User: What surface does this nanobody cover on its target, an ArsR family transcriptional regulator from Thermoprotei?

Target: MVKIKIEDVLPSGERISITLEGREVNKRRIMQILDLLKIMGSPPSFKEEKLGETIWRIIVENYGDGSWFTSRELLLSLERELGINVKLNTVATYLLRFYRRGLLERDKVSGYGIKYRLKAFSTTLT

Starting nanobody: DVQLVESGGGLVQPGGSLRLSCAASESNVSYLRMAWYRQGPGEQRELVAVIHITDRINYADSVKGRFTISRDNAKNMVYLLMSNLRPEDTAVYYCNRRVGSPWGQGTQVTVSS

Folding the sequences together gives this model.
Amino acid sequence: MVKIKIEDVLPSGERISITLEGREVNKRRIMQILDLLKIMGSPPSFKEEKLGETIWRIIVENYGDGSWFTSRELLLSLERELGINVKLNTVATYLLRFYRRGLLERDKVSGYGIKYRLKAFSTTLT
Amino acid sequence: DVQLVESGGGLVQPGGSLRLSCAASESNVSYLRMAWYRQGPGEQRELVAVIHITDRINYADSVKGRFTISRDNAKNMVYLLMSNLRPEDTAVYYCNRRVGSPWGQGTQVTVSS
């Protein structure tokens, strides 16, 4: 059993503690959590910070297997799984921000809507 | 959260077919994003097929054209129809609605050479 605990105090003054327990340590998952903490430490408005954190969390939870998704699919997940009602433009704006920060990959050649997926990090240590 | 129960696995000859089922014990969740994964001996768990909340479908390249994911929301069921099975499809198969959810027991599929 491996236990990893990540603690931080956000700029809002909130304390955060994340505990991962299991038989295996997923380095990709750890890096994704660290990227989330980096986003949470950015200086957006307090309301925007909370929504961005929520959107990122649902991306990791639903699409952590590297599968592609669209802004509409994420919008529907926010509505049906979390009861969050926002406009499609709002979701699309957050996805573009995550993409510009290097956290997502994007399908540029799509004729219908833009697809995103979590960007893989290399873990080669040679 | 919701417990998902996989069934329909078994022993088949190469070229055979099986249909796997994924039943949710409570809550009507089959119309959310649902996916099938598999884990072969000594291998990591890999995504096999996904049906998105919009009904858009994706398959792993290794199974494309041979496997079909589907669902019946009235019965709260998700299916994986596997055709033209190969020995390399031997694995424990799991369904899950999201990566962060607990995994079930899975259902063993064995394709004997």

Expert: It covers two helices and the loop between them, where acidic side chains surround a few aromatic ones. All structures and outcomes here are computed predictions, with no binding measured. Numbering runs sequentially along each chain rather than by an antibody scheme, and every mutation is in the binder.

User: What happens with tyrosine 31 to asparagine, histidine 52 to phenylalanine and serine 101 to glycine together?

Expert: This candidate ranks better and becomes the current lead. In CDR2, His52 rested against only the target's Glu73, whereas Phe52 also reaches Tyr63 and Trp68. Position 31 in CDR1 grazes target Arg80 either way, and 101 in CDR3 has no lasting contact. No single mutation can take the credit.

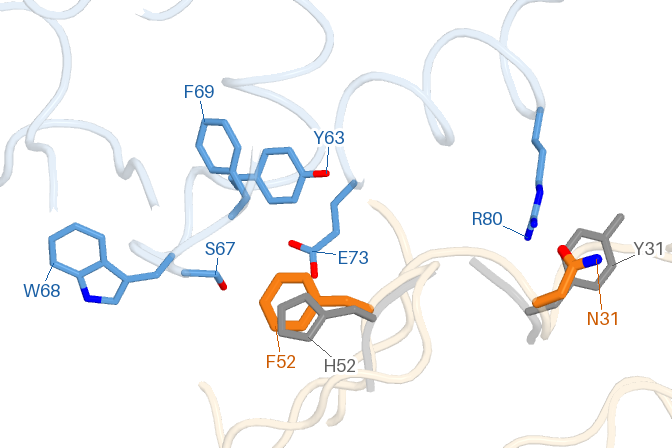
Histidine 52 to phenylalanine and tyrosine 31 to asparagine near target Tyr63, Trp68, Glu73 and Arg80, with old side chains gray, new ones orange and target residues blue. Here and below, any dashes link polar atoms that lie close in one sampled model; some don't hold up in repeat predictions, and the text doesn't count them.

User: And arginine 98 to glutamine, in CDR3?

Expert: It is a poorer predicted binder than the current lead. Arg98 forms salt bridges with the target's Glu61 and Glu81. Neutral glutamine hydrogen-bonds to Glu61 but gives up both bridges, which probably explains the drop.

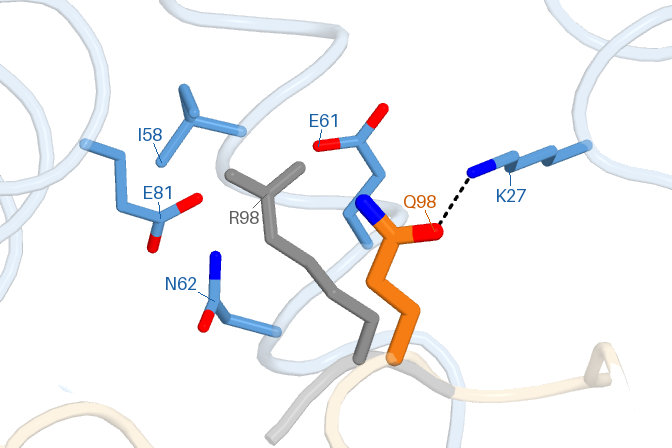
Arginine 98 to glutamine, with target Glu61, Asn62 and Glu81.

User: What about reverting phenylalanine 52 to histidine?

Expert: It ranks about the same, so Phe52 stays. Histidine keeps the target's Glu73 and loses Tyr63 and Trp68 at no apparent cost. The earlier gain may therefore involve positions 31 or 101, though their contacts do not show how.

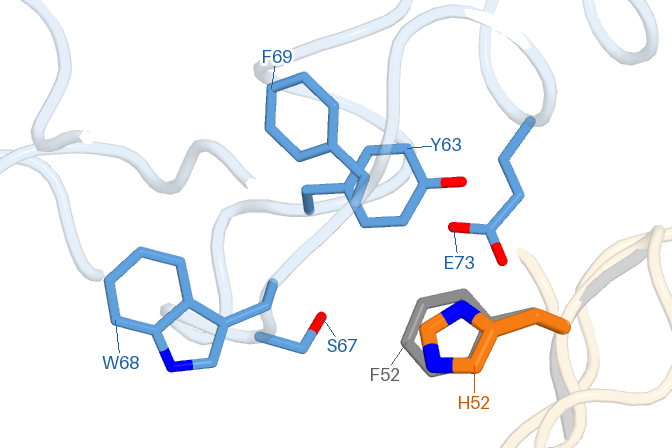
Phenylalanine 52 to histidine, with target Tyr63, Trp68 and Glu73.

User: How do arginine 33 to isoleucine, phenylalanine 52 to tryptophan and arginine 98 to lysine fare together?

Expert: They rank far worse, and the binder cannot be placed reliably. Isoleucine cannot reproduce Arg33's salt bridge from CDR1 to target Asp65, or its hydrogen bonds to Ser67 and the Asn62 backbone. The bulkier ring at 52 or shorter side chain at 98 could also contribute.

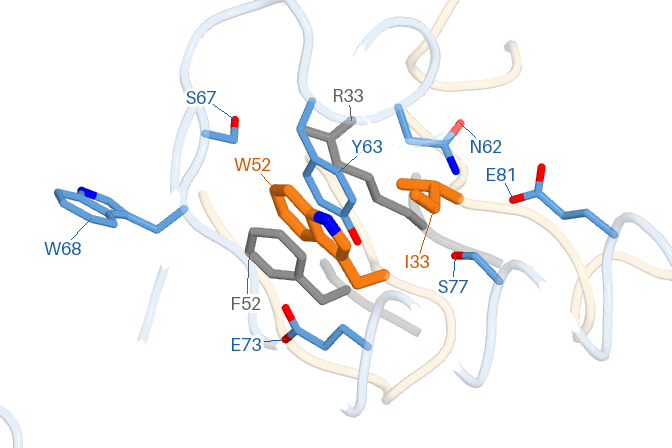
Phenylalanine 52 to tryptophan and arginine 33 to isoleucine, with target Asn62, Tyr63, Trp68 and Glu73.

User: Arginine 98 to asparagine?

Expert: This is predicted to bind much more weakly. Both salt bridges go, and Asn98 only brushes the target's Glu61 and Asn62. It is shorter than glutamine and does worse, suggesting that reach matters alongside charge.

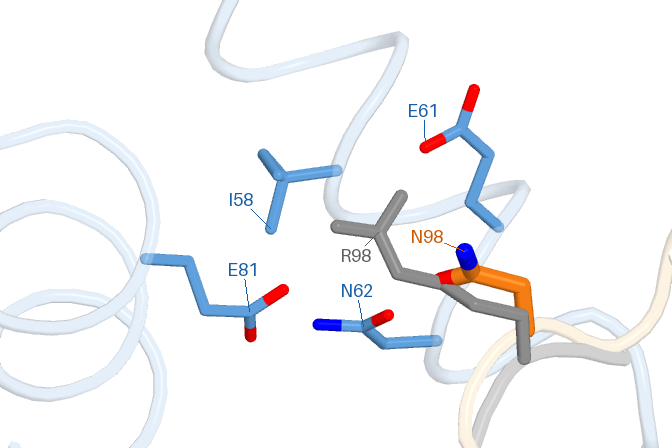
Arginine 98 to asparagine, with target Glu61, Asn62 and Glu81.

User: What of asparagine 31 to alanine, leucine 32 to isoleucine and arginine 33 to aspartate, all in CDR1?

Expert: The candidate is far inferior by the score, with no dependable pose. Previously, Asn31 grazed target Arg80, Leu32 lay against Glu81 and Arg33 paired with Asp65. An aspartate facing Asp65 would plausibly be repelled, but the three effects cannot be separated.

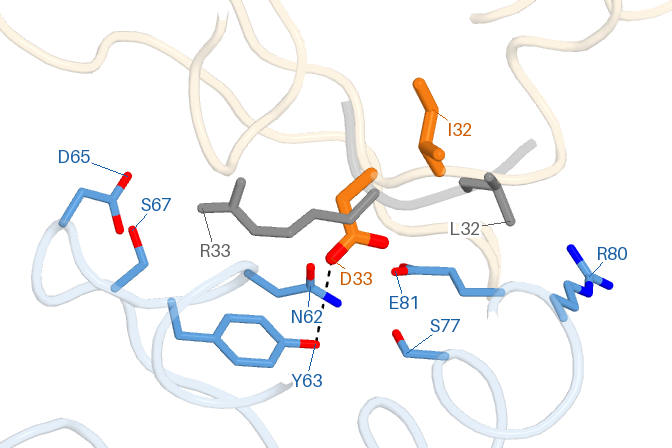
Arginine 33 to aspartate and leucine 32 to isoleucine, with target Asn62, Asp65, Arg80 and Glu81.

User: And isoleucine 53 to tyrosine, in CDR2?

Expert: It ranks far worse, leaving the binder's position uncertain. Ile53 nestles against Glu73, Leu76 and Arg80 along one target helix, and a large ring may not fit there.

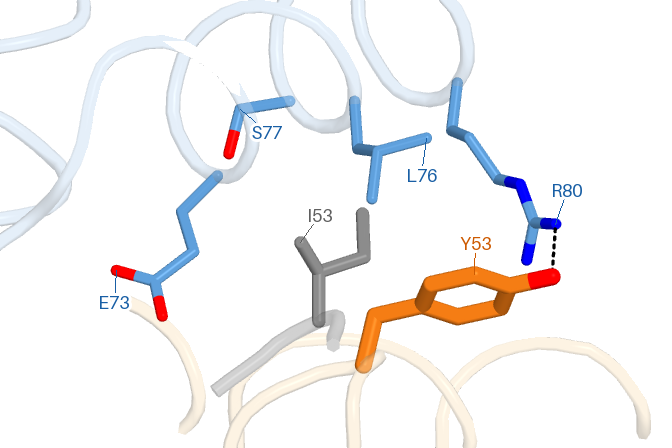
Isoleucine 53 to tyrosine, with target Glu73, Leu76 and Arg80.

User: How does arginine 56 to glutamate do?

Expert: The result is a poorer predicted binder. Arg56, in CDR2, bridges to the target's Glu73 and hydrogen-bonds to the Trp68 backbone, although it sits near the like-charged Lys115. Glutamate finds no steady partner, not even that lysine. New backbone bonds from binder Ile53 and Thr54 to Glu73 apparently fail to compensate.

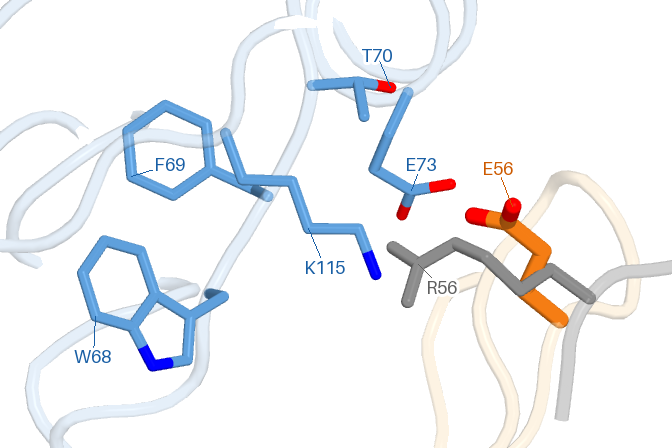
Arginine 56 to glutamate, with target Trp68, Glu73 and Lys115.

User: What does arginine 33 to lysine do?

Expert: It is predicted to bind more tightly, and it becomes the current lead. Lysine keeps the salt bridge to target Asp65 and the bond to the Asn62 backbone, while releasing Tyr63 and Ser67. The binder's Phe52 now also touches target Phe69. Perhaps the slimmer side chain preserves the useful charge while letting that ring settle in.

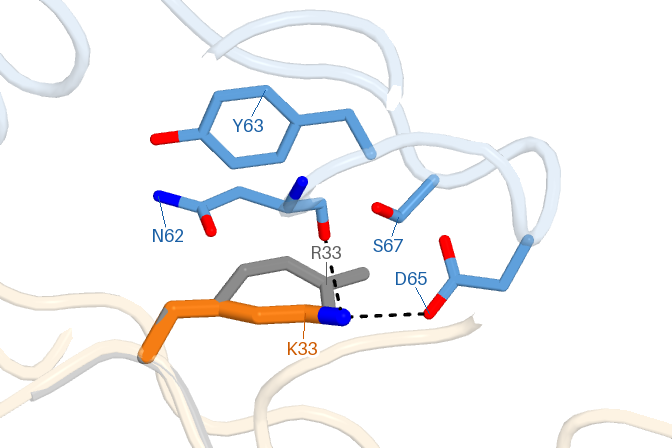
Arginine 33 to lysine, with the old binder laid onto the new pose, beside target Asn62, Tyr63, Asp65 and Ser67.

User: Isoleucine 53 to valine?

Expert: This ranks far worse than the current lead. Valine still touches the target's Glu73 and Leu76, but a backbone hydrogen bond replaces the packing against Arg80. With tyrosine also faring badly, the site seems to demand a close fit.

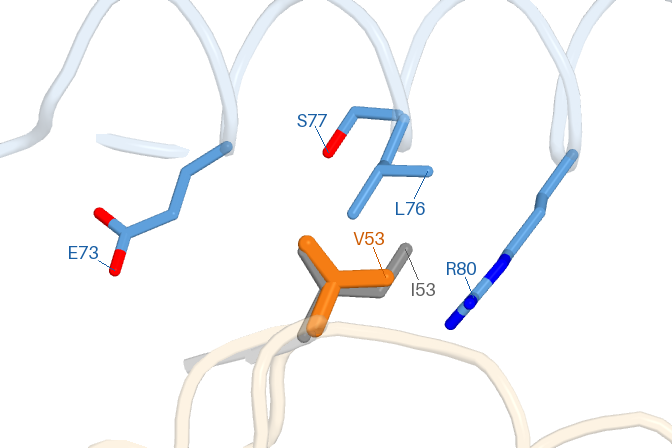
Isoleucine 53 to valine, with target Glu73, Leu76 and Arg80.

User: What about leucine 32 to lysine?

Expert: By the score it is far inferior. Leu32 lies against the target's Arg80 and Glu81, whereas lysine holds neither and forms no salt bridge. Nonpolar contact with the stems of these charged residues is probably what counts.

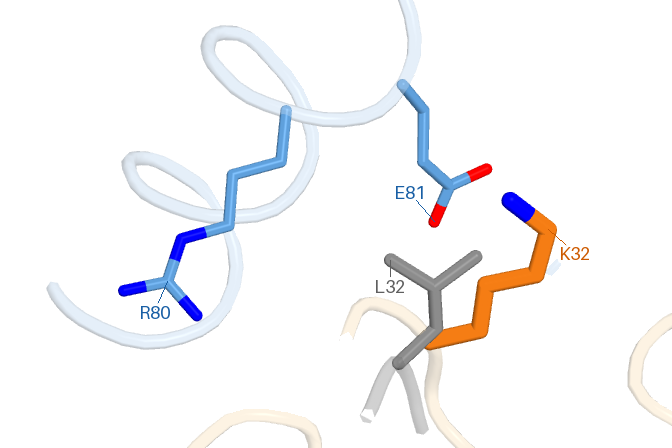
Leucine 32 to lysine, with target Arg80 and Glu81.

User: And phenylalanine 52 to isoleucine?

Expert: It is a much poorer predicted binder. Phe52 by now touches the target's Tyr63, Ser67, Trp68, Phe69 and Glu73, and isoleucine retains only Glu73. Histidine had that same lone contact without a penalty in the earlier lead, so a flat ring may matter more than hydrophobicity.

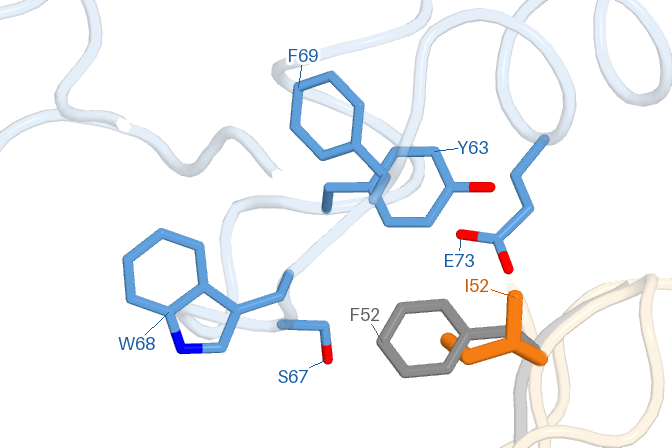
Phenylalanine 52 to isoleucine, with target Tyr63, Ser67, Trp68, Phe69 and Glu73.

User: How about arginine 97 to methionine, in CDR3?

Expert: That ranks worse. Arg97 forms a salt bridge with the target's Glu81, while methionine only skims Glu61, Asn62 and Glu81. A long side chain without the charge seems insufficient.

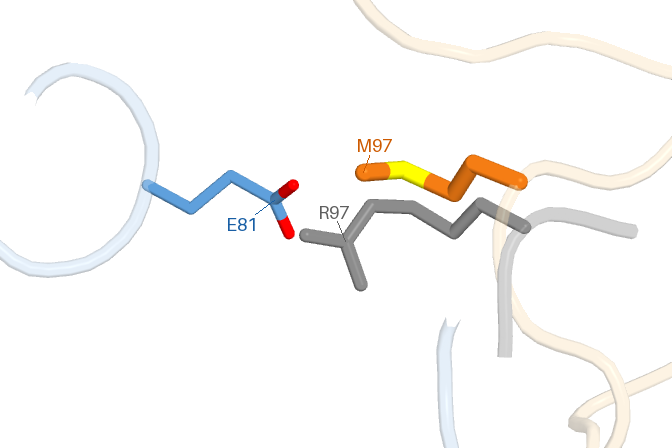
Arginine 97 to methionine, with target Glu81.

User: Phenylalanine 52 to arginine?

Expert: The prediction is weaker binding. Arg52 gains a salt bridge to target Glu73 but leaves the aromatic patch, and the binder's Arg56 loses its bond to the Trp68 backbone. The bridge may be why it suffers less than isoleucine.

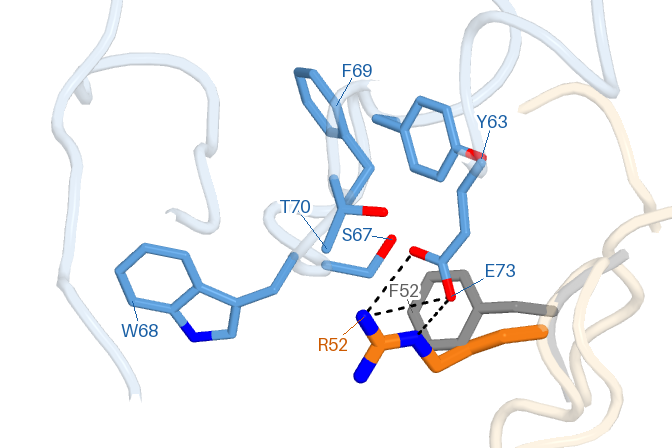
Phenylalanine 52 to arginine, with target Tyr63, Trp68, Phe69 and Glu73.

User: What comes of lysine 33 to tyrosine, isoleucine 53 to phenylalanine and valine 99 to tyrosine together?

Expert: They rank far worse, and no trustworthy pose emerges. Rings replace the partner of target Asp65, the snug fit against Leu76, and the small CDR3 residue beside Gly64 and Asp65. Any of these could be responsible.

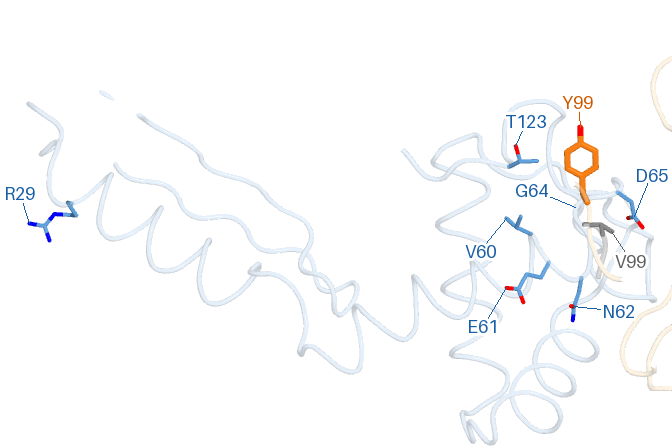
Valine 99 to tyrosine, with target Glu61, Gly64 and Asp65.

User: And valine 99 to arginine?

Expert: It is predicted to bind far more weakly. Arginine still lies against the target's Gly64 and Asp65, but makes no salt bridge and loses Val99's backbone-to-backbone hydrogen bond with Glu61. The longer side chain may pull CDR3 out of alignment.

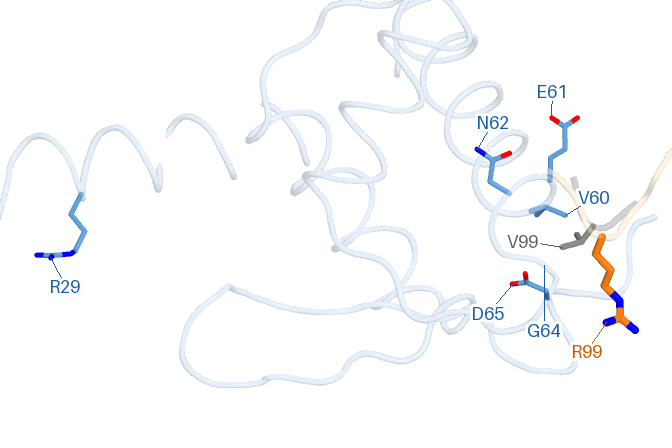
Valine 99 to arginine, with target Glu61, Gly64 and Asp65.

User: What about phenylalanine 52 to proline, isoleucine 53 to tryptophan and asparagine 58 to aspartate?

Expert: This CDR2 combination is far inferior by the score. Pro52 abandons the target's aromatic patch and hardly reaches Glu73, while Trp53 trades Arg80 for Arg72. Position 58, previously without a stable contact, just brushes Trp68. The lost ring at 52 is a plausible cause, but is not isolated here.

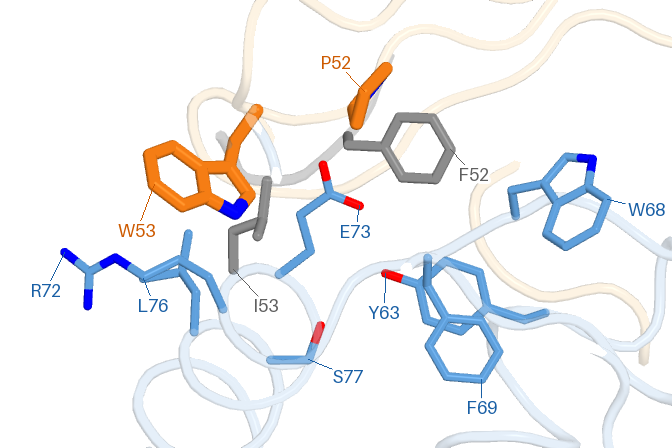
Isoleucine 53 to tryptophan and phenylalanine 52 to proline, with target Trp68, Arg72, Glu73 and Leu76.

User: Arginine 56 to threonine?

Expert: It ranks far worse. Threonine loses the links to target Glu73 and the Trp68 backbone, and escaping Lys115 does not appear to make up for them. The contacts do not explain why the drop is larger than with glutamate.

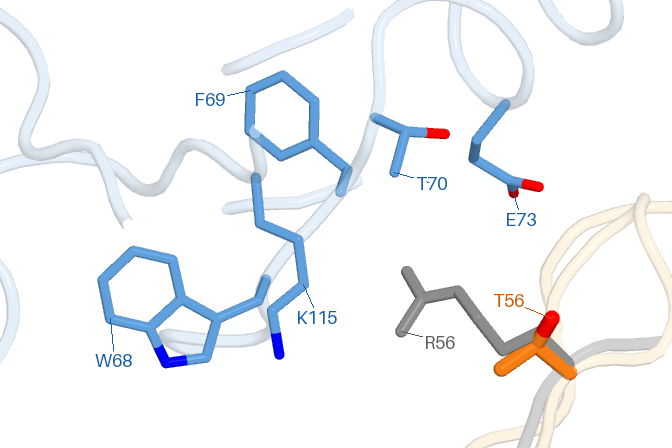
Arginine 56 to threonine, with target Trp68, Glu73 and Lys115.

User: And isoleucine 53 to tryptophan alone?

Expert: It is a far poorer predicted binder, without a reliable placement. As with tyrosine, the ring is probably too bulky for isoleucine's site against the target's Glu73, Leu76 and Arg80.

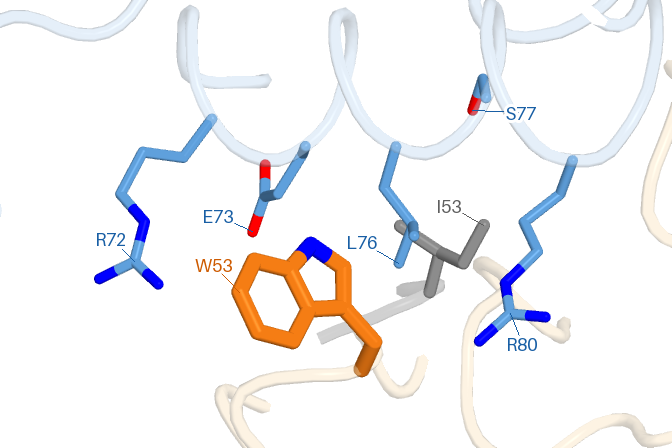
Isoleucine 53 to tryptophan, with target Glu73, Leu76 and Arg80.

User: Which design comes out best, and what does this target want?

Expert: The best carries tyrosine 31 to asparagine, arginine 33 to lysine, histidine 52 to phenylalanine and serine 101 to glycine. It ranks far better than the start, with a confidently predicted interface.

Final nanobody: DVQLVESGGGLVQPGGSLRLSCAASESNVSNLKMAWYRQGPGEQRELVAVIFITDRINYADSVKGRFTISRDNAKNMVYLLMSNLRPEDTAVYYCNRRVGGPWGQGTQVTVSS

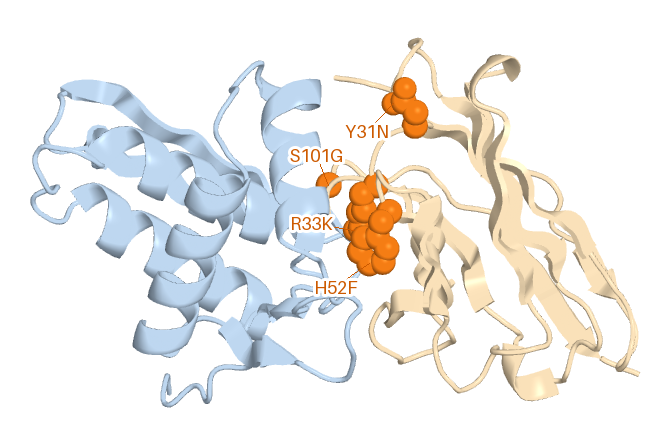
The whole final complex, with the target pale blue, the binder pale orange and side chains that differ from the start as orange spheres.

The predictions favor long, positive binder side chains facing the target's acids: Lys33 at Asp65, Arg56 at Glu73, Arg97 at Glu81, and Arg98 at both Glu61 and Glu81. Binder Tyr37 and Thr54 add hydrogen bonds to Asp65 and Glu73, though neither is varied.

Between these charges, shape appears decisive. The predictions favor phenylalanine or histidine at binder position 52, isoleucine at 53 against target Leu76, leucine at 32 against Arg80 and Glu81, and valine at 99 with its backbone bonded to Glu61. They argue against removing those positive charges, shrinking or enlarging position 53, and, despite the acidic surface, adding positive charge at 32, 52 or 99.